The target was a NUDIX hydrolase from an Anaerolineae bacterium.

Target sequence: MRQNAFPGYKKGNTPMLEPWTQLGSQDVFRNRWLHVTVDRFRLPNDQEYEYTTIRRDAAGVGVMLLDGENRLLLEREFRPPVAEVLYQIPGGLANGDEDPADCIRRELEEETGYVAGELRYLGTFFNNPASSNSQCLIYLCRDFKAGGTVHRDAAEFMTFDWHDLDWVKARVLDGTIRDRVVVCGLAYLWLAGEIR

Starting nanobody, numbered sequentially along the chain: EVQLVESGGGLVQAGGSLRLFCAASGFDFSISLMAWLRQAPGKRREWVALISGGGSPLYAKSVKDRFTISRDNAKNTVSLQMNSLKPEDTAIYFCAKAGILGKSSVSSWGQGTQVTVSS

Here is the predicted structure of the unmutated complex.
């Protein structure tokens, strides 16, 4: 791989990238949903620096559910932090009580009534590594059937509809679909050769 | 064909440490989700840890902060560092390719390595 030099910390030299040395960590907020730490580091230039991190023990999980006509199942759900109804894929939080695939099966059935068979791992990404260690795993499911039991939590108000992939792609491009998990899921499907 | 060979198990006293290794071949290891699972006598097989191709780990609650999963994509190996071991950790430990989950397949994991933690 050919690389062009880019100016770094030092004039005329490309700095080596190395992990910072963590010197300590202090909890500054914790409740059921949020864990915030202030971490102390030693930078490559030996200065100390404090970095605030949102800690997540749970990983996000999501499923790209595709039917025989290659339509994608999307949910719509209000998200208080952005005050908007967003298009999302079915999913949940894997908090370590069960493996991520079992979490997806349970969440999918509870939310939609669909019972998943084979789940194929597509990829994992960090949700916002500038501020958090949270990650998301995305699976593909083409093997499913109706007839399961719907059971939603009191705070889960959502609807589900099947959408042609051409419609989904157009809604991503025009800004109607702005959820990163849908966008990343489409990218994984495309890169894996599952869609054009 | 997928081949997964676990090693590093043994007998250890409670509070001790062990490091397990898994040698993998027959698939594109660098993009695969890899896992450790375990099965104690008379119990169902349970997941222990996962690690993405890029090195992002995820742990079961029972082992979080005590176990560390890692991988070496150049050598096609997965490791599990187990610290502060408890008698409850006694089990056969299996390495698995976790990318196709749902239907059990013996070809998706290895023969296992026994870990015994004495009190």
């Amino acid at each position: 791989m050919r690389q062009n030099a880019f100016p770094g910390y030092k004039k005329g030299n490309t700095p080596m990238l190395e992990p910072w040395t963590q010197l300590g960590s202090q909890d500054v907020f914790r409740n059921r949903w949020l864990h915030v730490t202030v971490d102390r580091f030693r930078l490559p230039n030996d200065q100390e620096y404090e970095y605030t991190t949102i800690r997540r023990d749970a990983a996000g999980v999501g499923v790209m559910l595709l039917d025989g006509e290659n339509r994608l199942l999307l949910e719509r759900e209000f998200r208080p932090p952005v005050a908007e109804v967003l298009y999302q894929i079915p999913g949940g939080l894997a908090n370590g009580d069960e493996d991520p695939a079992d979490c997806i099966r349970r969440e999918l059935e509870e939310e939609t009534g669909y019972v998943a068979g084979e789940l194929r791992y597509l990829g994992t990404f960090f949700n916002n590594p500038a501020s958090s260690n949270s990650q998301c795993l995305i699976y593909l499911c083409r093997d499913f059937k109706a007839g399961g039991t719907v059971h939603r939590d009191a705070a889960e108000f959502m609807t589900f509809d099947w959408h042609d992939l051409d419609w989904v792609k157009a809604r991503v491009l025009d800004g109607t679909i702005r959820d990163r998990v849908v966008v990343c899921g489409l990218a994984y499907l495309w890169l894996a050769g599952e869609i054009r | 064909e997928v081949q997964l060979v676990e090693s590093g198990g043994g007998l250890v006293q409670a509070g001790g440490s062990l490091r397990l290794f898994c040698a993998a071949s027959g698939f594109d290891f660098s993009i695969s989700l890899m896992a450790w699972l375990r099965q104690a006598p008379g119990k169902r097989r349970e997941w222990v840890a996962l690690i993405s191709g890029g090195g992002s780990p995820l742990y079961a609650k029972s082992v979080k902060d005590r176990f560390t999963i890692s991988r070496d994509n150049a050598k096609n190996t997965v490791s599990l560092q187990m610290n502060s071991l408890k008698p409850e950790d006694t089990a056969i430990y299996f390495c698995a390719k976790a990318g196709i989950l749902g239907k059990s397949s013996v070809s998706s994991w290895g023969q296992g390595t026994q870990v015994t933690v004495s009190s």

Every structure and effect reported here was computed by prediction, and none was measured.

Trial 1 made the changes I31F and G99E. The binder's Ile31, in CDR1, grazed target Tyr121, while Gly99, in CDR3, formed a backbone-to-backbone hydrogen bond with it. The variant was predicted to be about as effective a binder as its parent, the starting design, which was kept. Phe31 found no lasting contact, and Glu99 retained the bond while resting against Tyr121, suggesting that this bond did not require glycine.

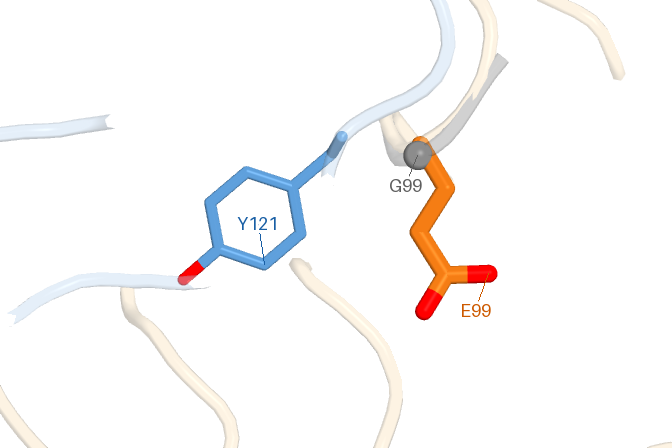
G99E beside target Tyr121, with the old side chain in gray, the new one in orange and the target in blue. Throughout, dashed lines are the polar contacts of just the one model drawn; the text counts only contacts that most of the models share.

Trial 2 combined L50F and L101W. In CDR2, Leu50 lay against target Pro100; in CDR3, Leu101 touched target Ala101 and hydrogen-bonded through its backbone to Arg105 and Leu119. Predicted binding was impaired, and the parent stayed. The variant could not be placed reliably, perhaps because one or both aromatic rings were too large to fit beside the target's helix.

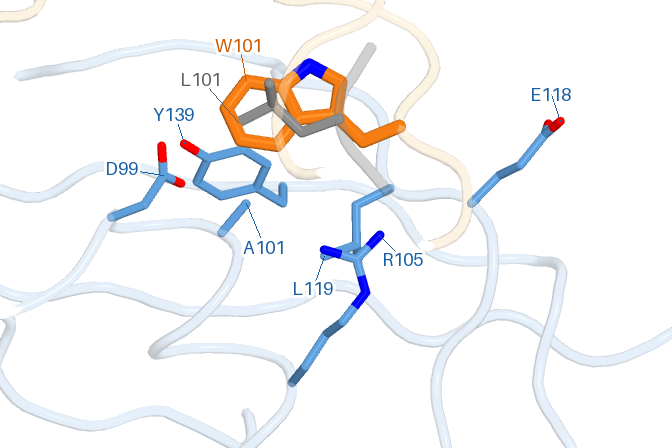
L101W among target Asp99, Ala101, Arg105, Glu118, Leu119 and Tyr139.

Trial 3 paired L50Y, at the leucine contacting target Pro100, with G99L, at the glycine bonded to target Tyr121. Introducing them was expected to weaken binding, and neither was kept. Again no dependable complex emerged. An aromatic ring at binder position 50 was common to this trial and the previous one, making crowding there a plausible cause.

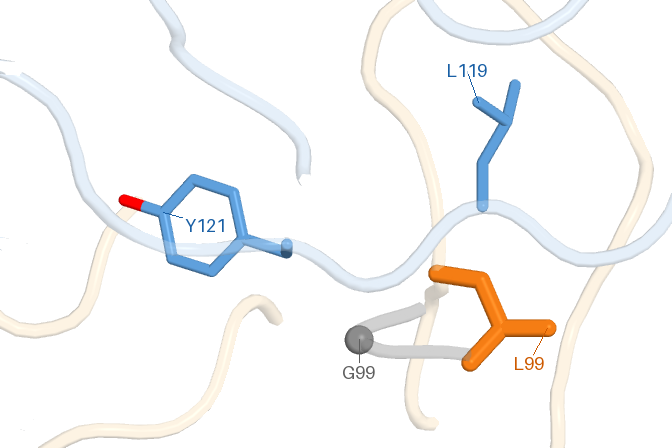
G99L near target Leu119 and Tyr121, with the variant laid onto the parent's pose.

Trial 4 tested I100F alone, where the binder's Ile100 leaned on target Glu118. The change made predicted binding weaker and was dropped. The modelled arrangement was too uncertain to show new contacts, but a rigid phenyl ring may have suited this acidic neighbor less well than a smaller aliphatic chain.

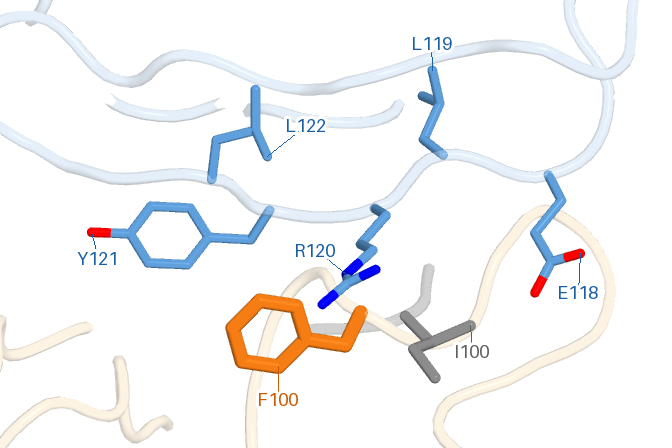
I100F alongside target Glu118 through Leu122.

Trial 5 introduced I31Y and L101I. Ile31 had grazed target Tyr121, and Leu101 had engaged target Ala101, Arg105 and Leu119. Predicted recognition of the target was intact but no better, so the parent remained. Tyr31 made no stable contact, and Ile101 only brushed target Glu118 and Leu119. Framework gains may have compensated: Trp47 reached target Pro100, and Lys64 formed a salt bridge with target Asp57.

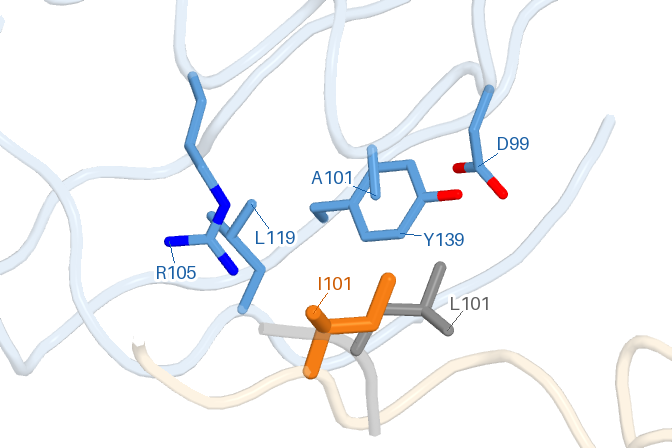
L101I among target Asp99, Ala101, Arg105, Leu119 and Tyr139.

Trial 6 made V106Y, at a CDR3 valine with no consistent target contact. This sequence was predicted to bind far more tightly and became the parent. Tyr106 lay against target Asp99 and hydrogen-bonded to it, probably because the longer side chain carried a hydroxyl to an acidic loop beyond valine's reach. Trp47 also met target Pro100 and the Gly102 backbone bonded to target Arg105, although Gly99 lost its bond to target Tyr121.

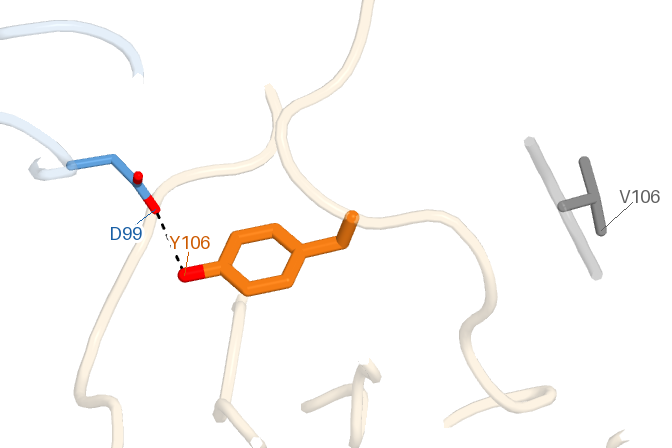
V106Y beside target Asp99, with the old binder laid onto the new pose.

Trial 7 combined S52V and G99D. Ser52, in CDR2, had lightly touched target Tyr121 and Thr124, and Gly99 now only skimmed target Leu119 to Tyr121. The variant was a weaker predicted binder and was set aside. Val52 pressed against Tyr121 and Thr124, binder Asp99 just reached Leu119, and framework contacts rearranged along target Asn95 to Asp97. The branched valine may have nudged the binder out of position, though its effect was not isolated.

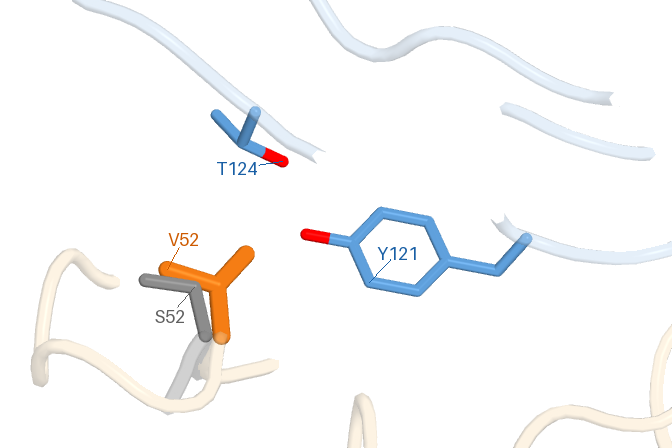
S52V next to target Tyr121 and Thr124.

Trial 8 made A98D and G102R in CDR3, where Ala98 grazed target Tyr121 and the Gly102 backbone bonded to target Arg105. Modelled binding was essentially unchanged, and the parent stood. Asp98 settled against Tyr121, but Arg102 only brushed target Arg105 and Gly117, and Leu101 lost its backbone bond to target Leu119. Gains and losses may have cancelled.

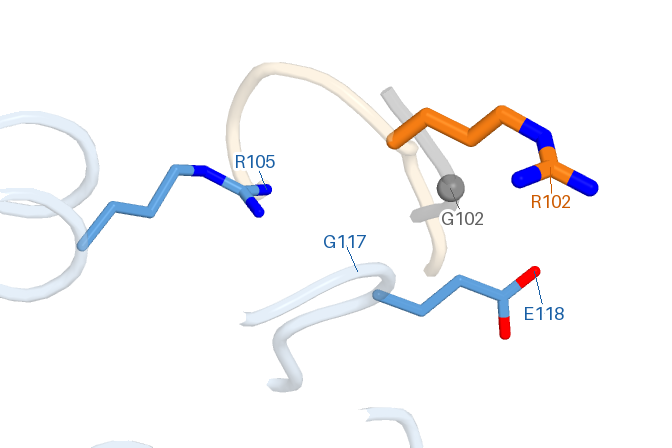
G102R near target Arg105, Gly117 and Glu118.

Trial 9 replaced two binder glycines through G53P and G102V. Gly53, in CDR2, had no lasting contact, while Gly102 held its bond to target Arg105. With these changes, binding was expected to improve, and both were carried forward. Pro53 rested on target Tyr121 and Val102 on target Glu118. Ser52 also closed on target Thr124, Leu101 met target Ala101, and Gly99 regained its bond to Tyr121, while Tyr106 lay less closely against target Asp99. Either replacement could have added contact surface and stiffened its loop.

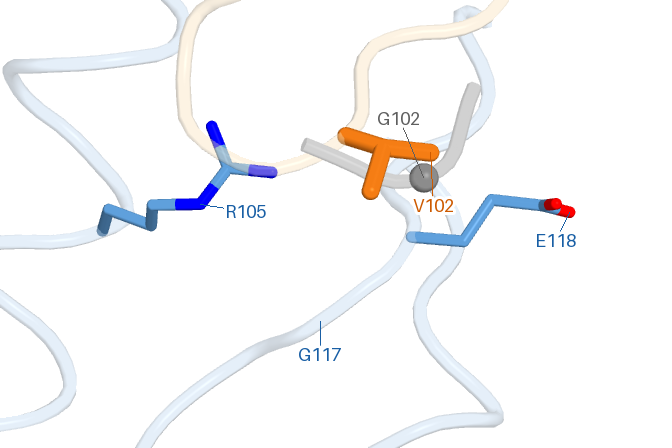
G102V near target Arg105, Gly117 and Glu118.

Trial 10 paired L50V and S52V, at residues lying against target Pro100 and Thr124, respectively. Together they made predicted binding much weaker and were discarded. Both valines kept those partners, but the backbone bonds from Pro57 to target Gln135 and from Gly99 to target Tyr121 disappeared, with Ser56 bonding to Gln135 instead. Branching close to the backbone may have shifted CDR2 on the target's strands.

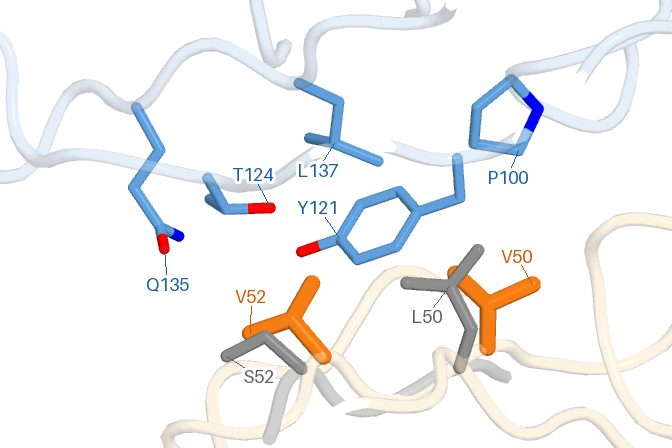
S52V and L50V among target Pro100, Tyr121, Thr124, Gln135 and Leu137.

Trial 11 introduced S52E and K103E. Ser52 sat against target Thr124, and Lys103, in CDR3, skimmed target Arg105 and Gly117. Computed recognition was far poorer, so the parent was retained. No trustworthy binding arrangement was found. Glutamate may have been too long for position 52, and the added negative charge may have been unwelcome at an already acidic site.

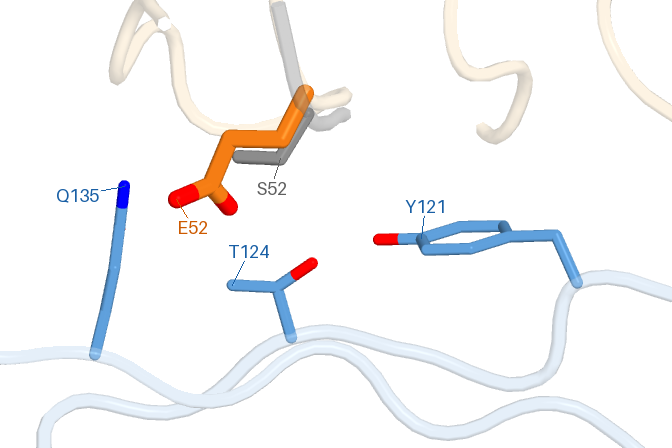
S52E near target Tyr121, Thr124 and Gln135.

Trial 12 tested G99W alone, at the glycine paired with the backbone of target Tyr121. The variant was predicted to be a weaker binder and was not kept. Trp99 hydrogen-bonded to target Glu118 and Leu50 reached target Leu137, but the Tyr121 bond was gone. Accommodating the bulky indole probably drew the two backbones apart.

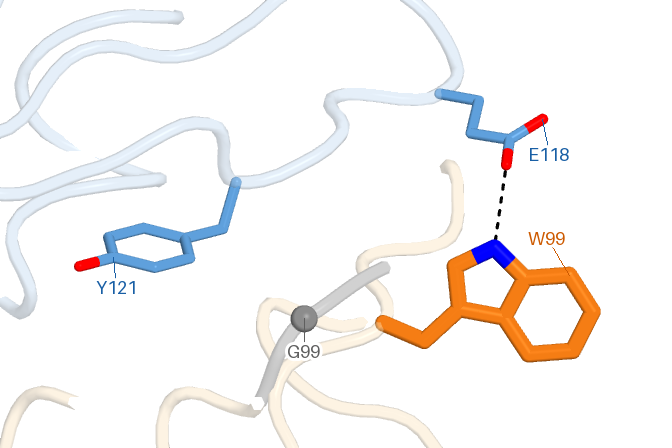
G99W with target Glu118 and Tyr121.

Trial 13 made I100G and L101S, where Ile100 contacted target Glu118 and Leu101 engaged target Ala101, Arg105 and Leu119. In predicted binding the variant was about unchanged, and the parent stayed. Gly100 and Ser101 made only glancing contacts, and Gly99 lost its bond to target Tyr121. New packing of Leu50 on target Leu137 and Tyr106 on target Asp99 may have made up the difference.

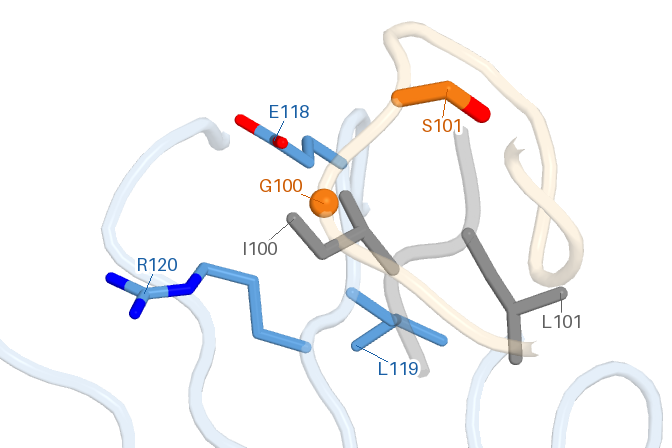
I100G and L101S by target Glu118, Leu119 and Arg120, with the old binder laid onto the new pose.

Trial 14 combined S56D, at a CDR2 serine grazing target Phe126 and Gln135, with L101P, at the leucine whose backbone bonded to target Arg105 and Leu119. Binding was expected to weaken with these changes, and both were dropped. Asp56 lay against Phe126, but Pro101 kept neither bond, and neighboring Gly99 and Val102 lost contacts too. Since serine had been tolerated despite similar losses, proline's constrained backbone or the new charge at position 56 may have been responsible.

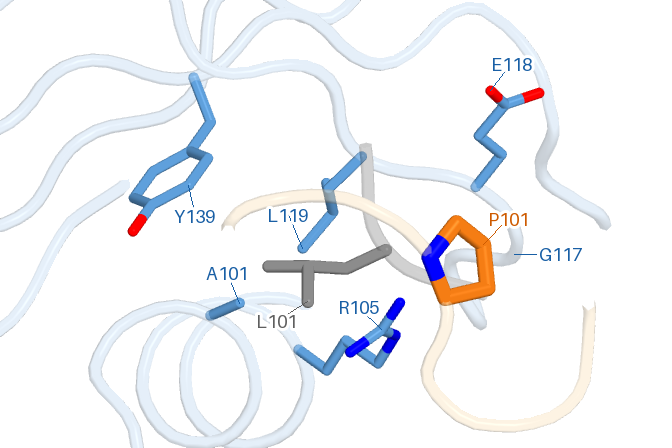
L101P among target Ala101, Arg105, Gly117, Glu118, Leu119 and Tyr139.

Trial 15 brought together I100F and K103E. Ile100 had rested on target Glu118, with Lys103 just touching target Arg105 and Gly117. The pair made computed binding far weaker, leaving the parent in place. Phe100 merely brushed target Tyr121, Glu103 brushed target Glu118, and Leu101 came away from target Ala101. The ring probably fitted poorly, as in trial 4, and repulsion between the glutamates may have added to the cost.

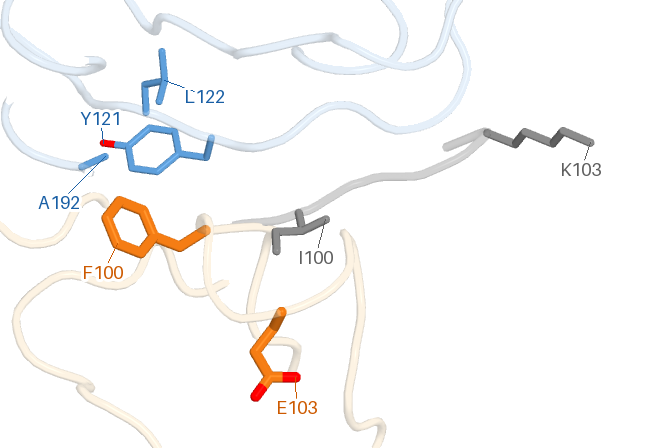
I100F and K103E with target Tyr121, Leu122 and Ala192, the old binder laid onto the new pose.

Trial 16 made L33W and V102D. Leu33, in CDR1, lay on target Tyr121, and Val102 on target Glu118. Predicted recognition was much poorer, and neither change was retained. The binder's placement was uncertain, but tryptophan could have crowded Tyr121, and aspartate could have repelled Glu118.

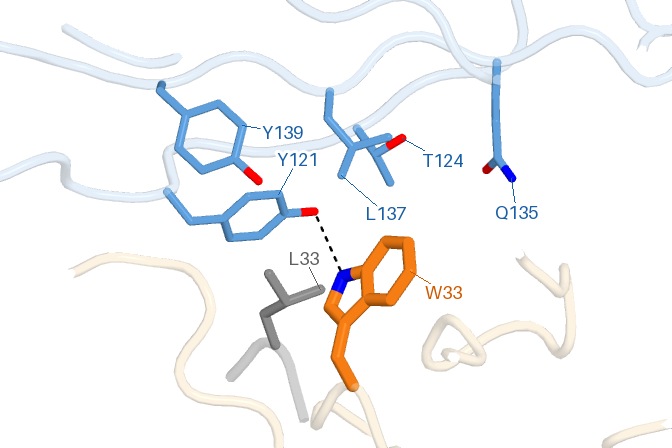
L33W among target Tyr121, Thr124, Gln135, Leu137 and Tyr139.

Trial 17 paired G99D and K103N, at the glycine bonded to target Tyr121 and the lysine skimming target Arg105 and Gly117. The sequence containing them was predicted to bind more tightly and became the parent. Binder Asp99 kept the backbone bond, and Asn103 made the same faint contacts as lysine, so the contacts did not explain the gain. The result did make S52V the likelier cause of the decline in trial 7.

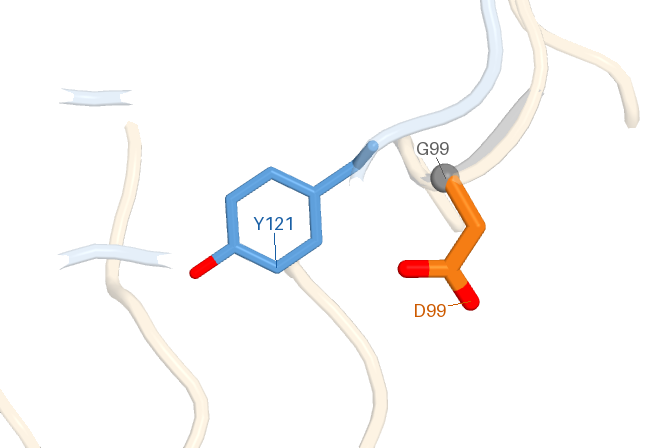
G99D beside target Tyr121.

The best design overall carried G53P, G99D, G102V, K103N and V106Y, and was predicted to bind far better than the starting nanobody.

Final sequence: EVQLVESGGGLVQAGGSLRLFCAASGFDFSISLMAWLRQAPGKRREWVALISPGGSPLYAKSVKDRFTISRDNAKNTVSLQMNSLKPEDTAIYFCAKADILVNSSYSSWGQGTQVTVSS

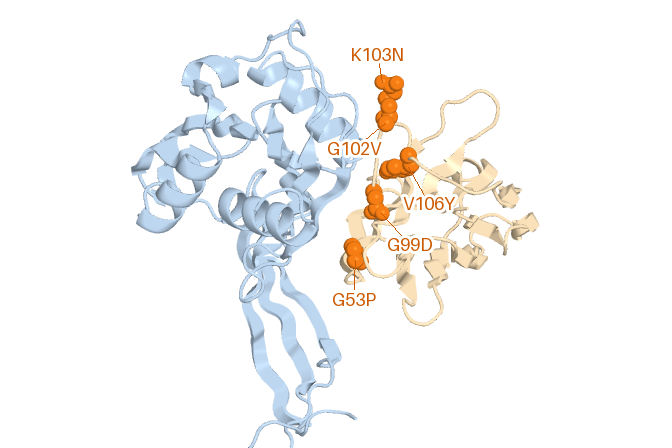
The final complex, with the target in pale blue, the binder in pale orange and side chains that differ from the start as orange spheres.

The predictions favored a binder with tyrosine at position 106, hydrogen-bonded to target Asp99, the only change that gave a large gain by itself. They also favored modestly sized nonpolar side chains across the site: Leu33 and Pro53 on target Tyr121, Leu50 on target Pro100, Leu58 on target Ala59 and Leu137, and Ile100 and Val102 on target Glu118. In the framework, Trp47 covered the target loop leading to Pro100 and Lys61 formed a salt bridge with target Asp97, though neither was varied. Backbone bonds joined binder positions 57, 99 and 101 to target Gln135, Tyr121 and Leu119, respectively, and Ser104 hydrogen-bonded to target Asp102. Position 52 fared best as a small serine, position 99 accepted acidic residues, and positions 100 and 101 tolerated smaller ones.

The predictions most directly disfavored phenylalanine at binder position 100 and tryptophan at 99. On the less certain evidence of paired changes, they also argued against aromatic residues or valine at 50, valine or glutamate at 52, tryptophan at 33, tryptophan or proline at 101, and acidic residues at 56, 102 or 103.